Substitutions in a nanobody against the UPF0212 protein Mpal_1084

The target, Mpal_1084 from Methanosphaerula palustris: MPDYMVTLESAWIIKDVKTMDDAISIAIGEAGKRLNPAAKYVEIETGMMVCPLCNKALNCAVVVANTALVGLTLQMKVFRAESEEHAVRIAKSVIGKALRDVPLNVQDVQEL

The starting nanobody (VHH): EVQLVESGGGLVQPGGSLTLSCAASGSIDDIILTAWYRQAPGKKRELVAGISDSGNTEYMDSVKGRFTISRDNAKNSVYLQMNSLRAEDTAVYYCAALVSEGGEWVGYWGQGTLVTVSS

Modelled complex:
């Protein structure tokens, strides 16, 4: 059974921030805190997200009224899965349990 | 889902005032941010003012000191008080809401209300 790399996009709401840099730092820190130690093979990076109001692809953040939308990319290696669909289900389950309130979208699945 | 109904647009002379209202219904407890945008002919839609569910506000530079965004939770409404109106404020004004829905962030828009500032 092959290993897979599953890439998820996550959309974060960070409240009471003034700058994109602060919002990004808070989002990364919160993601790391929630995922550790349950998902030690998850890499966290700034990612693209689509703004639900303007529908533009954003590099990582938009800040309006001290409320930020931050996109983070989460990459998880899934060992010995039965299929791509199985690998995605495992990744969504592991990350979704840790990040219950955070929208997740599958961006990519690669067989390793 | 959220429905937004705008009102209060109209024709006004320079220096005059208008109050725009945005009444929200549906899953209103899930609204994270409500904002007013405007679009003048030949221009891109631009953010005018926003108010978060925590009460934080933001204004574009050209309207600071003239426009005030506020929320009345009893009426589930967001208002834009527009004072000292200028010809360049002429635009269609849109109410928009960012909502948390079914594990996603979804944007909802009102129909738009026309504000014309002319002598």
């Amino acid at each position: 059974m092959p290993d897979y790399m599953v890439t998820l996009e996550s959309a974060w709401i960070i409240k009471d921030v003034k700058t994109m840099d602060d919002a990004i730092s808070i989002a990364i820190g919160e993601a790391g805190k929630r995922l550790n130690p349950a998902a030690k093979y998850v890499e966290i990076e700034t990612g693209m997200m689509v703004c639900p109001l303007c529908n533009k692809a954003l590099n990582c953040a938009v800040v309006v009224a001290n409320t930020a939308l931050v996109g983070l990319t989460l990459q998880m290696k899934v060992f010995r899965a039965e299929s791509e669909e199985h690998a995605v289900r495992i990744a969504k389950s592991v990350i979704g349990k840790a990040l219950r309130d955070v929208p997740l979208n599958v961006q990519d699945v690669q067989e390793l | 889902e959220v429905q937004l109904v705008e009102s209060g647009g109209g024709l006004v002379q320079p220096g005059g005032s208008l109050t725009l209202s945005c009444a929200a219904s549906g899953s209103i407890d899930d609204i994270i941010l409500t904002a007013w945008y405007r679009q003048a002919p030949g221009k891109k839609r631009e953010l005018v003012a926003g108010i978060s569910d925590s009460g934080n506000t933001e204004y574009m530079d050209s309207v600071k000191g003239r426009f005030t965004i506020s929320r009345d939770n009893a009426k589930n409404s967001v208002y834009l008080q527009m004072n000292s109106l200028r010809a360049e404020d002429t635009a269609v004004y849109y109410c928009a809401a960012l909502v948390s829905e079914g594990g996603e962030w979804v944007g909802y828009w009102g129909q738009g209300t026309l504000v014309t500032v002319s002598s």

The site combined strand residues of the target, including A11, I13, K15, T67 and L69, with loop residues around P52, V64 and P103. Numbering is sequential along each chain and follows no antibody scheme. All structures and binding effects here were computed, and only experiments could confirm them.

In the starting model, CDR1 residue I32 lay against target I13, while binder L33 and framework L47 shared target V64. CDR2 made the more polar contacts: D53 formed a salt bridge with target K15, N56 hydrogen-bonded to target D16, and E58 to the backbone of target A65. In CDR3, L98 met target P52 and L69, and W105 lay across target A11, I13 and P103. Framework W109 rested on target L53. Each mutant was made from, and compared with, the best design so far, called the working design.

1. N56M with W105K was predicted to bind far worse than the starting design. No reliable pose emerged, so the new side chains had no interpretable contacts. Binder N56 had bonded to target D16 and leaned on N66, while W105 had combined broad packing with a hydrogen bond to the target A11 backbone. Methionine lacks the amide and lysine the flat ring, so either substitution could have been responsible.

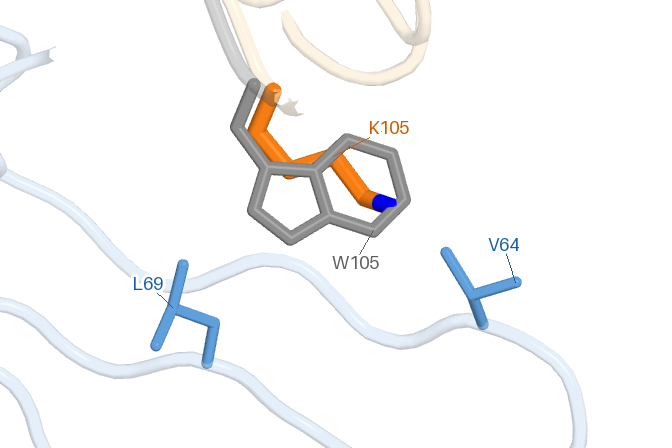
W105K near target V64 and L69, with the old binder laid onto the new pose, the old side chain gray, the new one orange and target residues blue. The close-ups each come from a single predicted structure, whose polar contacts are dashed; the text counts only contacts that most of the models share.

2. E104Q, in CDR3, scored about level with the starting design and was not kept. The glutamate had only grazed target P103, and the glutamine grazed both P103 and N105. Removing a charge at the rim of the interface made little difference in this background.

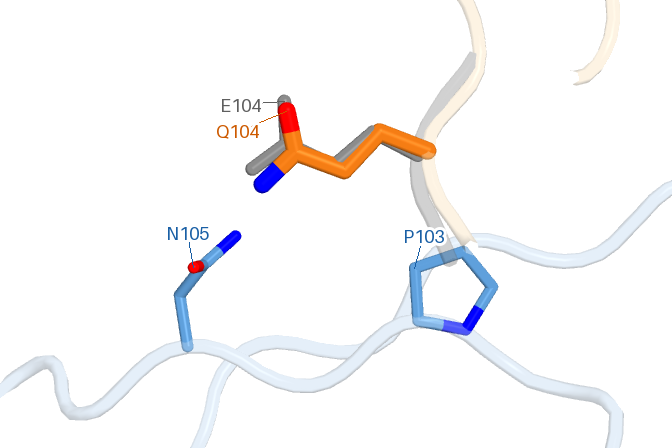
E104Q beside target P103 and N105.

3. N56D with G107V left predicted binding essentially unchanged. Binder D56 hydrogen-bonded to target N66 but brought its negative charge close to target D16. In CDR3, V107 packed against target P52 and L53, which the glycine had hardly reached. Other packing appeared, including binder I32 on target K15, but L98 lost target P52 and W109 lost its bond to the target L53 backbone. Gains and losses may have cancelled.

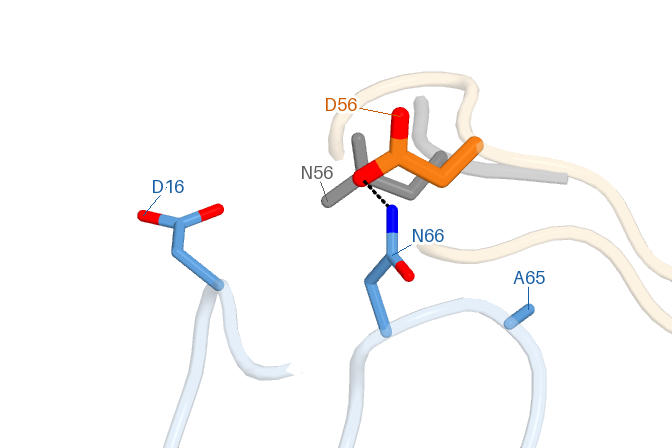
N56D with target D16, A65 and N66.

4. N56A performed much like the starting design in silico. Alanine gave up the hydrogen bond to target D16 and the packing on N66, keeping only a faint contact with A65. Binder W105 and W109 picked up target W12 and C54, respectively. The asparagine's contacts therefore seemed dispensable here, or at least easily compensated.

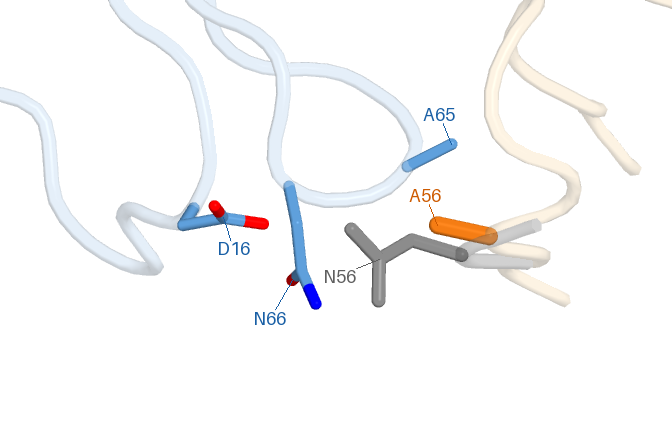
N56A with target D16, A65 and N66.

5. L33I, S52T and A97G together were slightly inferior by the score. Binder I33 still met target V64, while T52 in CDR2 and G97 in CDR3 remained marginal contacts. Although binder S54 gained a hydrogen bond to target K15, W105 lost its packing on target A11, and W109 lost both its packing and its bond to target L53. Loosening of the tryptophans could explain the small cost.

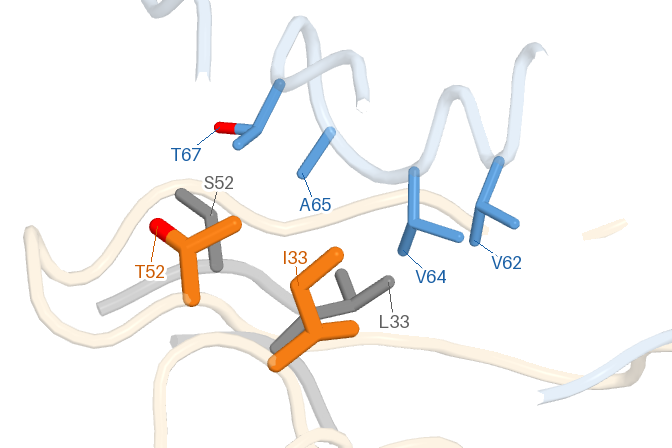
L33I and S52T with target V62, V64, A65 and T67.

6. The mutant carrying D53Y, L98W and Y108L slightly underperformed in silico. Binder Y53 replaced the salt bridge to target K15 with a hydrogen bond, and packed on K15 and T67. W98 reached target L53, V62 and L69, while L108 only brushed target L53. The pose shifted, and binder W105 came off target I13. The added packing apparently fell just short of repaying what was displaced.

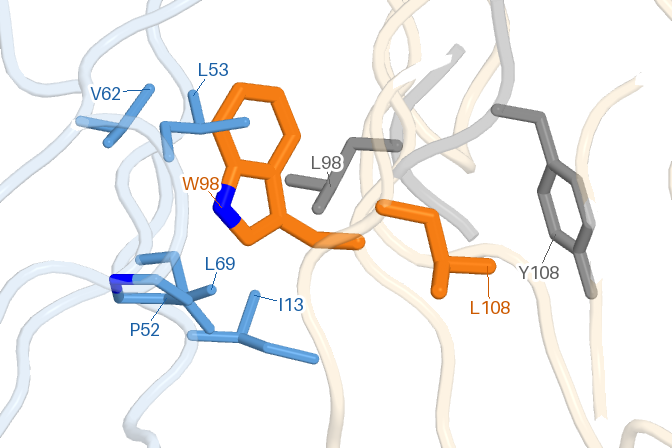
L98W and Y108L among target I13, P52, L53, V62 and L69.

7. S54L with A97V was predicted to bind better and became the working design. In CDR2, the serine had scarcely reached target K15, whereas the leucine packed against it. A lysine's methylene chain offers a hydrophobic surface even while its tip forms a salt bridge. V97, like the alanine, only skimmed target L53. The contacts pointed toward L54, but neither substitution was tested alone.

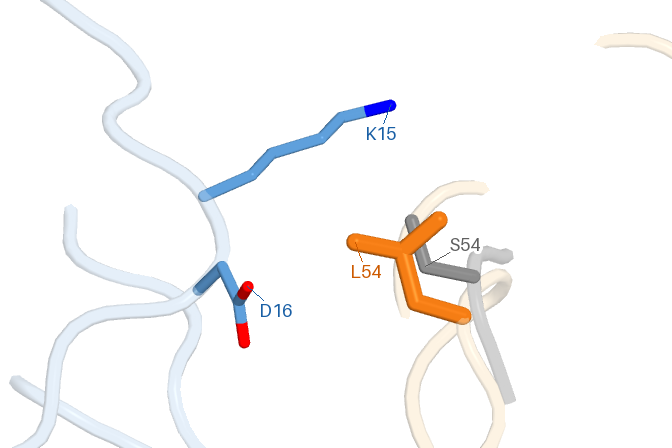
S54L beside target K15 and D16.

8. L98E was far inferior to the working design by the score. The leucine had sat against target P52 and L53, and with glutamate the nanobody could not be placed with confidence. Burying a carboxylate against these nonpolar side chains would strip it of water without supplying a partner, the likely reason for the loss.

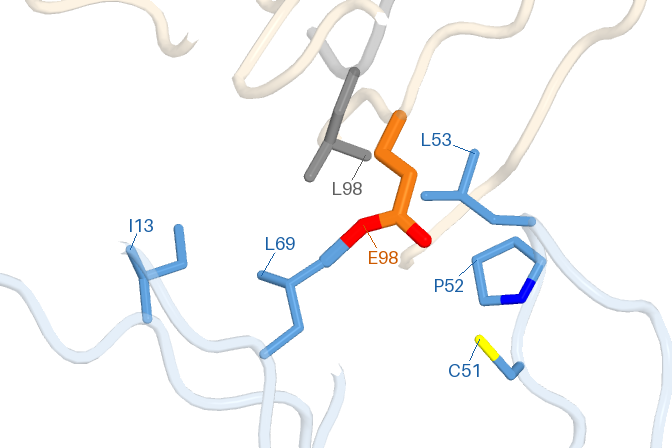
L98E with target I13, C51, P52, L53 and L69.

9. I51L with L98W underperformed the working design in silico. Binder position 51 stayed at the fringe of target A65. W98 left target P52, kept L53 and extended to V62 and L69, while binder W105 lost its packing on target I13 and P103. Both mutants with W98 had thus separated W105 from I13, suggesting that a bulky ring at 98 competed with it for room.

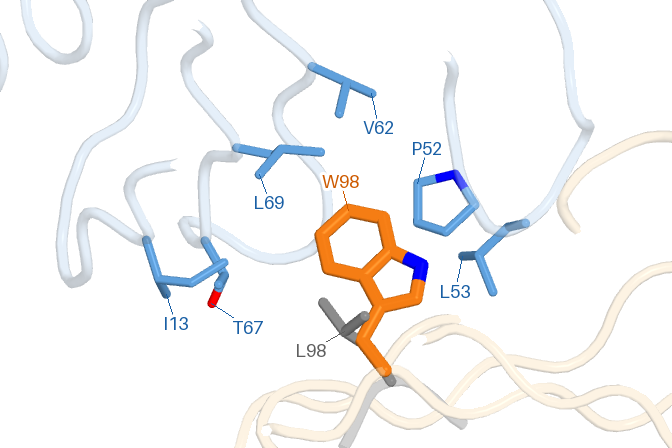
L98W with target I13, P52, L53, V62, T67 and L69.

10. I32W was predicted to bind worse. The isoleucine had rested on target I13, and the mutant gave no dependable pose. An indole may have been too large for the space between CDR1 and that strand, though there were no trustworthy contacts to confirm it.

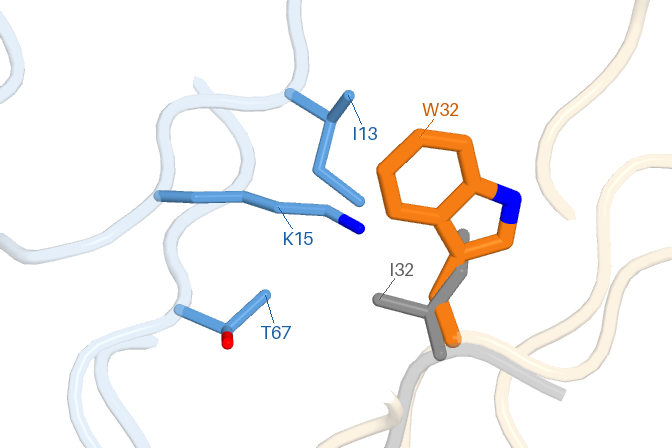
I32W near target I13, K15 and T67.

11. V99A, G102R and G103N, all in CDR3, made no appreciable difference to the score and were not retained. Positions 99 and 102 had no persistent contact before or after. Binder N103 made a backbone hydrogen bond with target N105. W105 traded target P103 for M49 and P52, and binder L47 lost target V64. The loop seemed to tolerate the rearrangement without profiting from it.

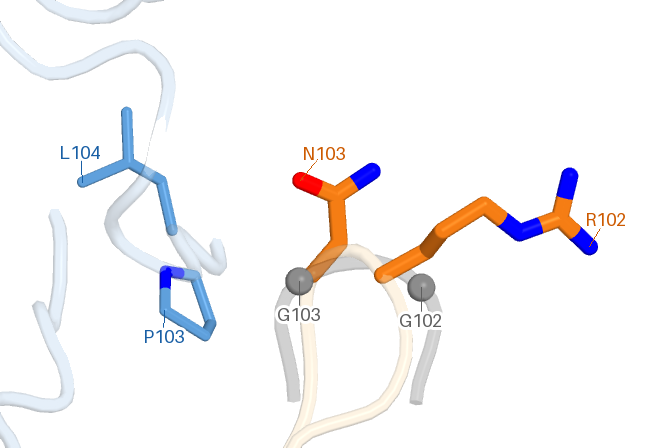
G103N and G102R near target P103 and L104, with the old binder laid onto the new pose.

12. With E58Y, predicted binding became far worse. The glutamate had both packed against target A65 and hydrogen-bonded to its backbone, and with tyrosine no convincing pose was found. A carboxylate is a good acceptor for a backbone NH, and a bulky phenol probably could not reproduce that geometry.

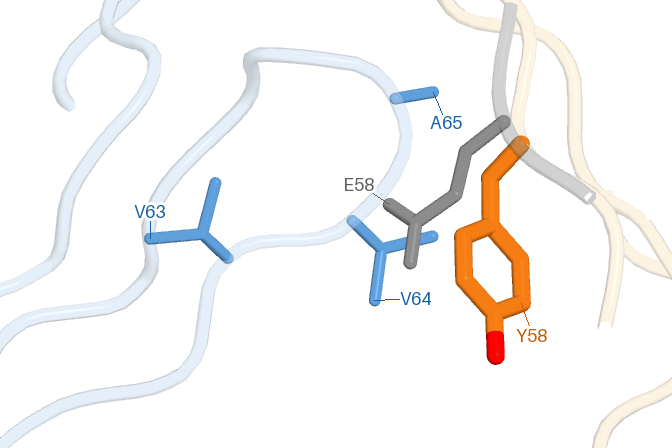
E58Y beside target V63, V64 and A65.

13. L54Y, E58M and W105V together underperformed by a wide margin in silico. The pose was again uncertain. Three interacting side chains had been replaced at once: L54 on target K15, E58 on target A65, and W105 on target A11, I13 and P103. The result agreed with earlier losses involving positions 58 and 105, but could not apportion the blame.

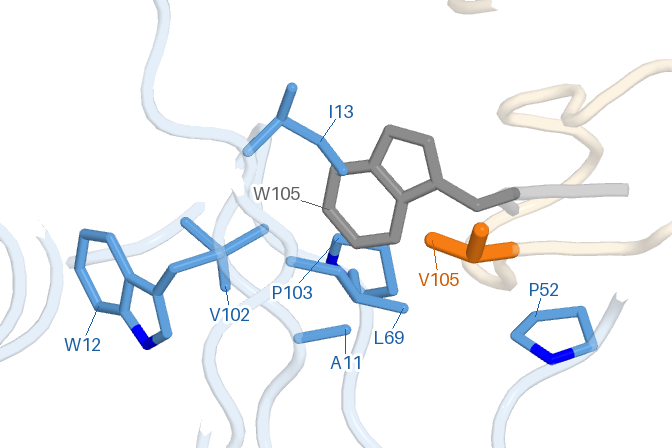
W105V with target A11, W12, I13, P52, L69, V102 and P103.

14. E104Q, now on the background of L54 and V97, was superior by the score and was carried into the working design. As in mutant 2, glutamine added only a glancing contact with target N105 to the one with P103. The contacts did not explain why the same substitution was neutral there and helpful here.

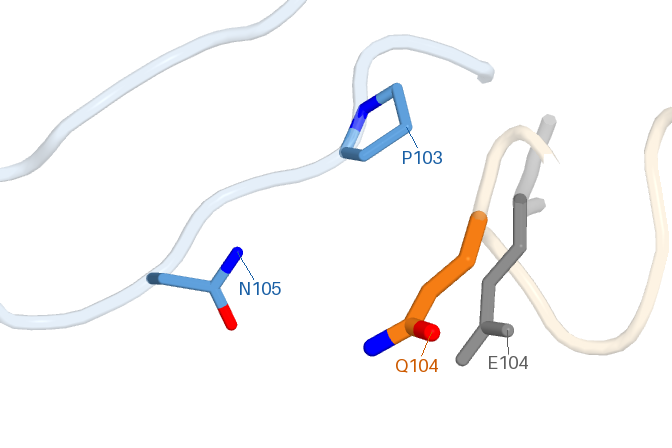
E104Q with target P103 and N105.

15. L54D, E58D and V97A were together predicted to bind worse. Binder D54 exchanged packing on target K15 for a salt bridge, but sat near the like charge of target D16. D58, one methylene shorter than glutamate, still touched target A65 but no longer bonded to its backbone. A97 remained peripheral. The hydrogen bonds from binder N56 to target D16 and from W105 to target A11 also disappeared, leaving several plausible causes.

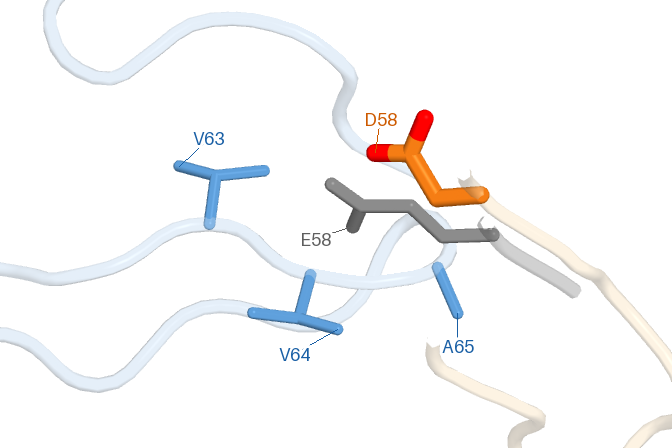
E58D beside target V63, V64 and A65.

16. N56D alone was inferior to the working design by the score. The aspartate packed on target A65 and N66 but lost the hydrogen bond to D16, as expected when an amide donor becomes a carboxylate. Binder Q104 gained a bond to target N105, while W105 lost its bond to target A11. Since mutants 3 and 4 had given up the D16 bond without penalty, the cost seemed to depend on the surrounding sequence.

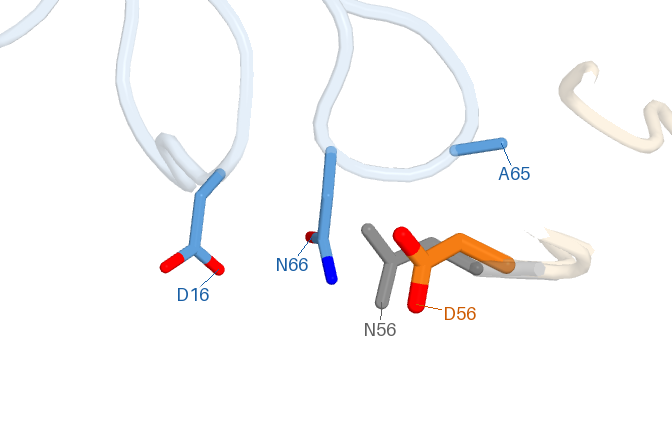
N56D beside target D16, A65 and N66.

17. S52N with E58D was predicted to bind far worse. Where the serine had made only light contact, binder N52 hydrogen-bonded to target T67 and the A65 backbone. However, D58 again lacked its own bond to A65, binder N56 lost target D16 and N66, and W109 lost its bond to target L53. Shortening E58 was a plausible cause, although the smaller loss in mutant 15 suggested that the combination mattered too.

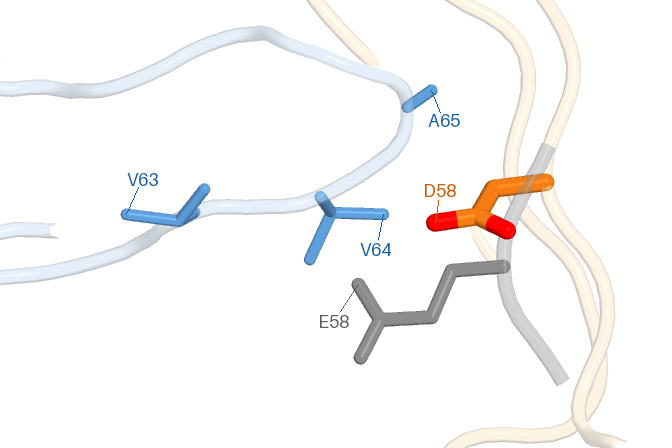
E58D with target V63, V64 and A65.

18. L54D with V97A underperformed in silico. Binder D54 formed a salt bridge with target K15, A97 stayed barely in reach of target L53, and N56 lost its hold on target D16 and N66. This was mutant 15 with E58 intact, so these two substitutions were costly in their own right. With binder D53 already paired to K15, a second carboxylate may have been worth less than leucine's packing.

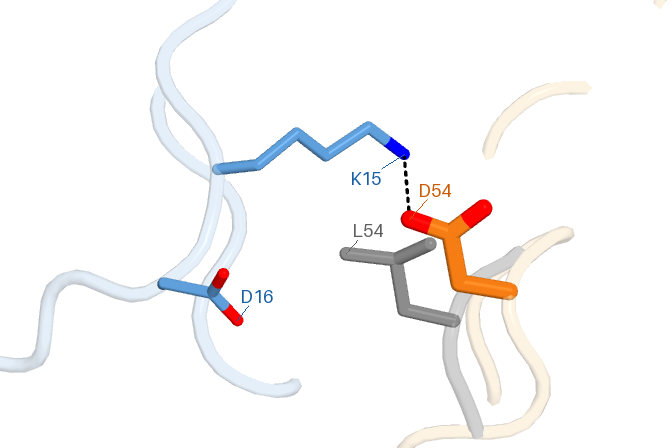
L54D beside target K15 and D16.

19. S52N, N56D and V97A together far outperformed the working design in silico and replaced it. Binder N52 again turned light contacts into hydrogen bonds with target T67 and the A65 backbone, this time while E58 kept its own bond to A65. D56 packed on target N66 despite the nearby charge of D16, and A97 remained marginal at target L53. N52 offered the clearest structural explanation, particularly as N56D alone had been unfavorable, but only the combination was shown to help.

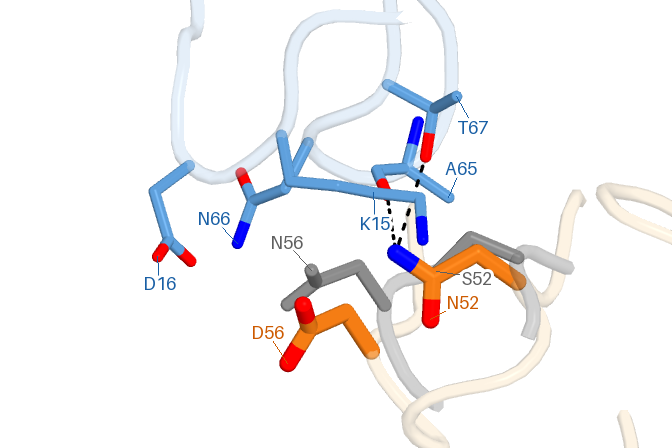
N56D and S52N with target K15, D16, A65, N66 and T67.

Mutant 19 was the best design overall: EVQLVESGGGLVQPGGSLTLSCAASGSIDDIILTAWYRQAPGKKRELVAGINDLGDTEYMDSVKGRFTISRDNAKNSVYLQMNSLRAEDTAVYYCAALVSEGGQWVGYWGQGTLVTVSS

It carried S52N, S54L, N56D and E104Q, with position 97 back at alanine. It was predicted to bind far better than the starting nanobody, and its interface was modelled with confidence.

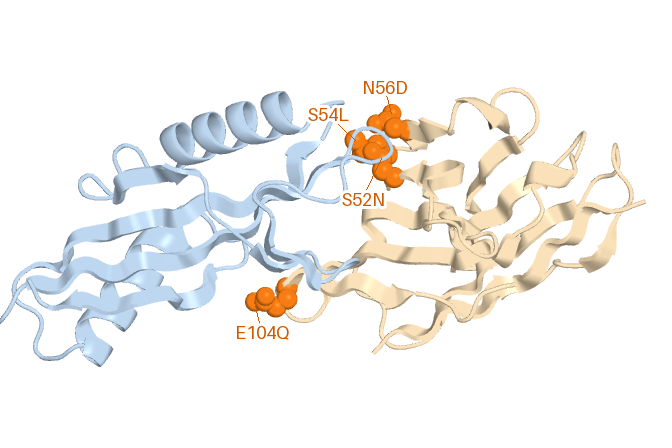
The whole final complex, with the target pale blue, the binder pale orange and side chains that differ from the start as orange spheres.

On the polar side of this target, the predictions favored a CDR2 that hydrogen-bonded to the segment from A65 to T67. That meant glutamate at binder position 58, long enough to reach the backbone, accompanied by asparagine at 52. Target K15 was best served by a salt bridge from binder D53 and nonpolar packing from L54. The preferences at 56 and 104 depended on context, so aspartate and glutamine there were supported only in particular combinations.

On the nonpolar side, the predictions favored aliphatic side chains of moderate size: binder I32 against target I13, L33 and L47 against target V64, and L98 against target P52. The best design also kept W105 and W109, each combining packing with a hydrogen bond to the target backbone. The choices to avoid were a negative charge at 98, tryptophan at 32 and tyrosine at 58. Tryptophan at 98, aspartate at 54, other replacements of E58 and replacements of W105 also appeared only in mutants predicted to bind worse, though always alongside other substitutions.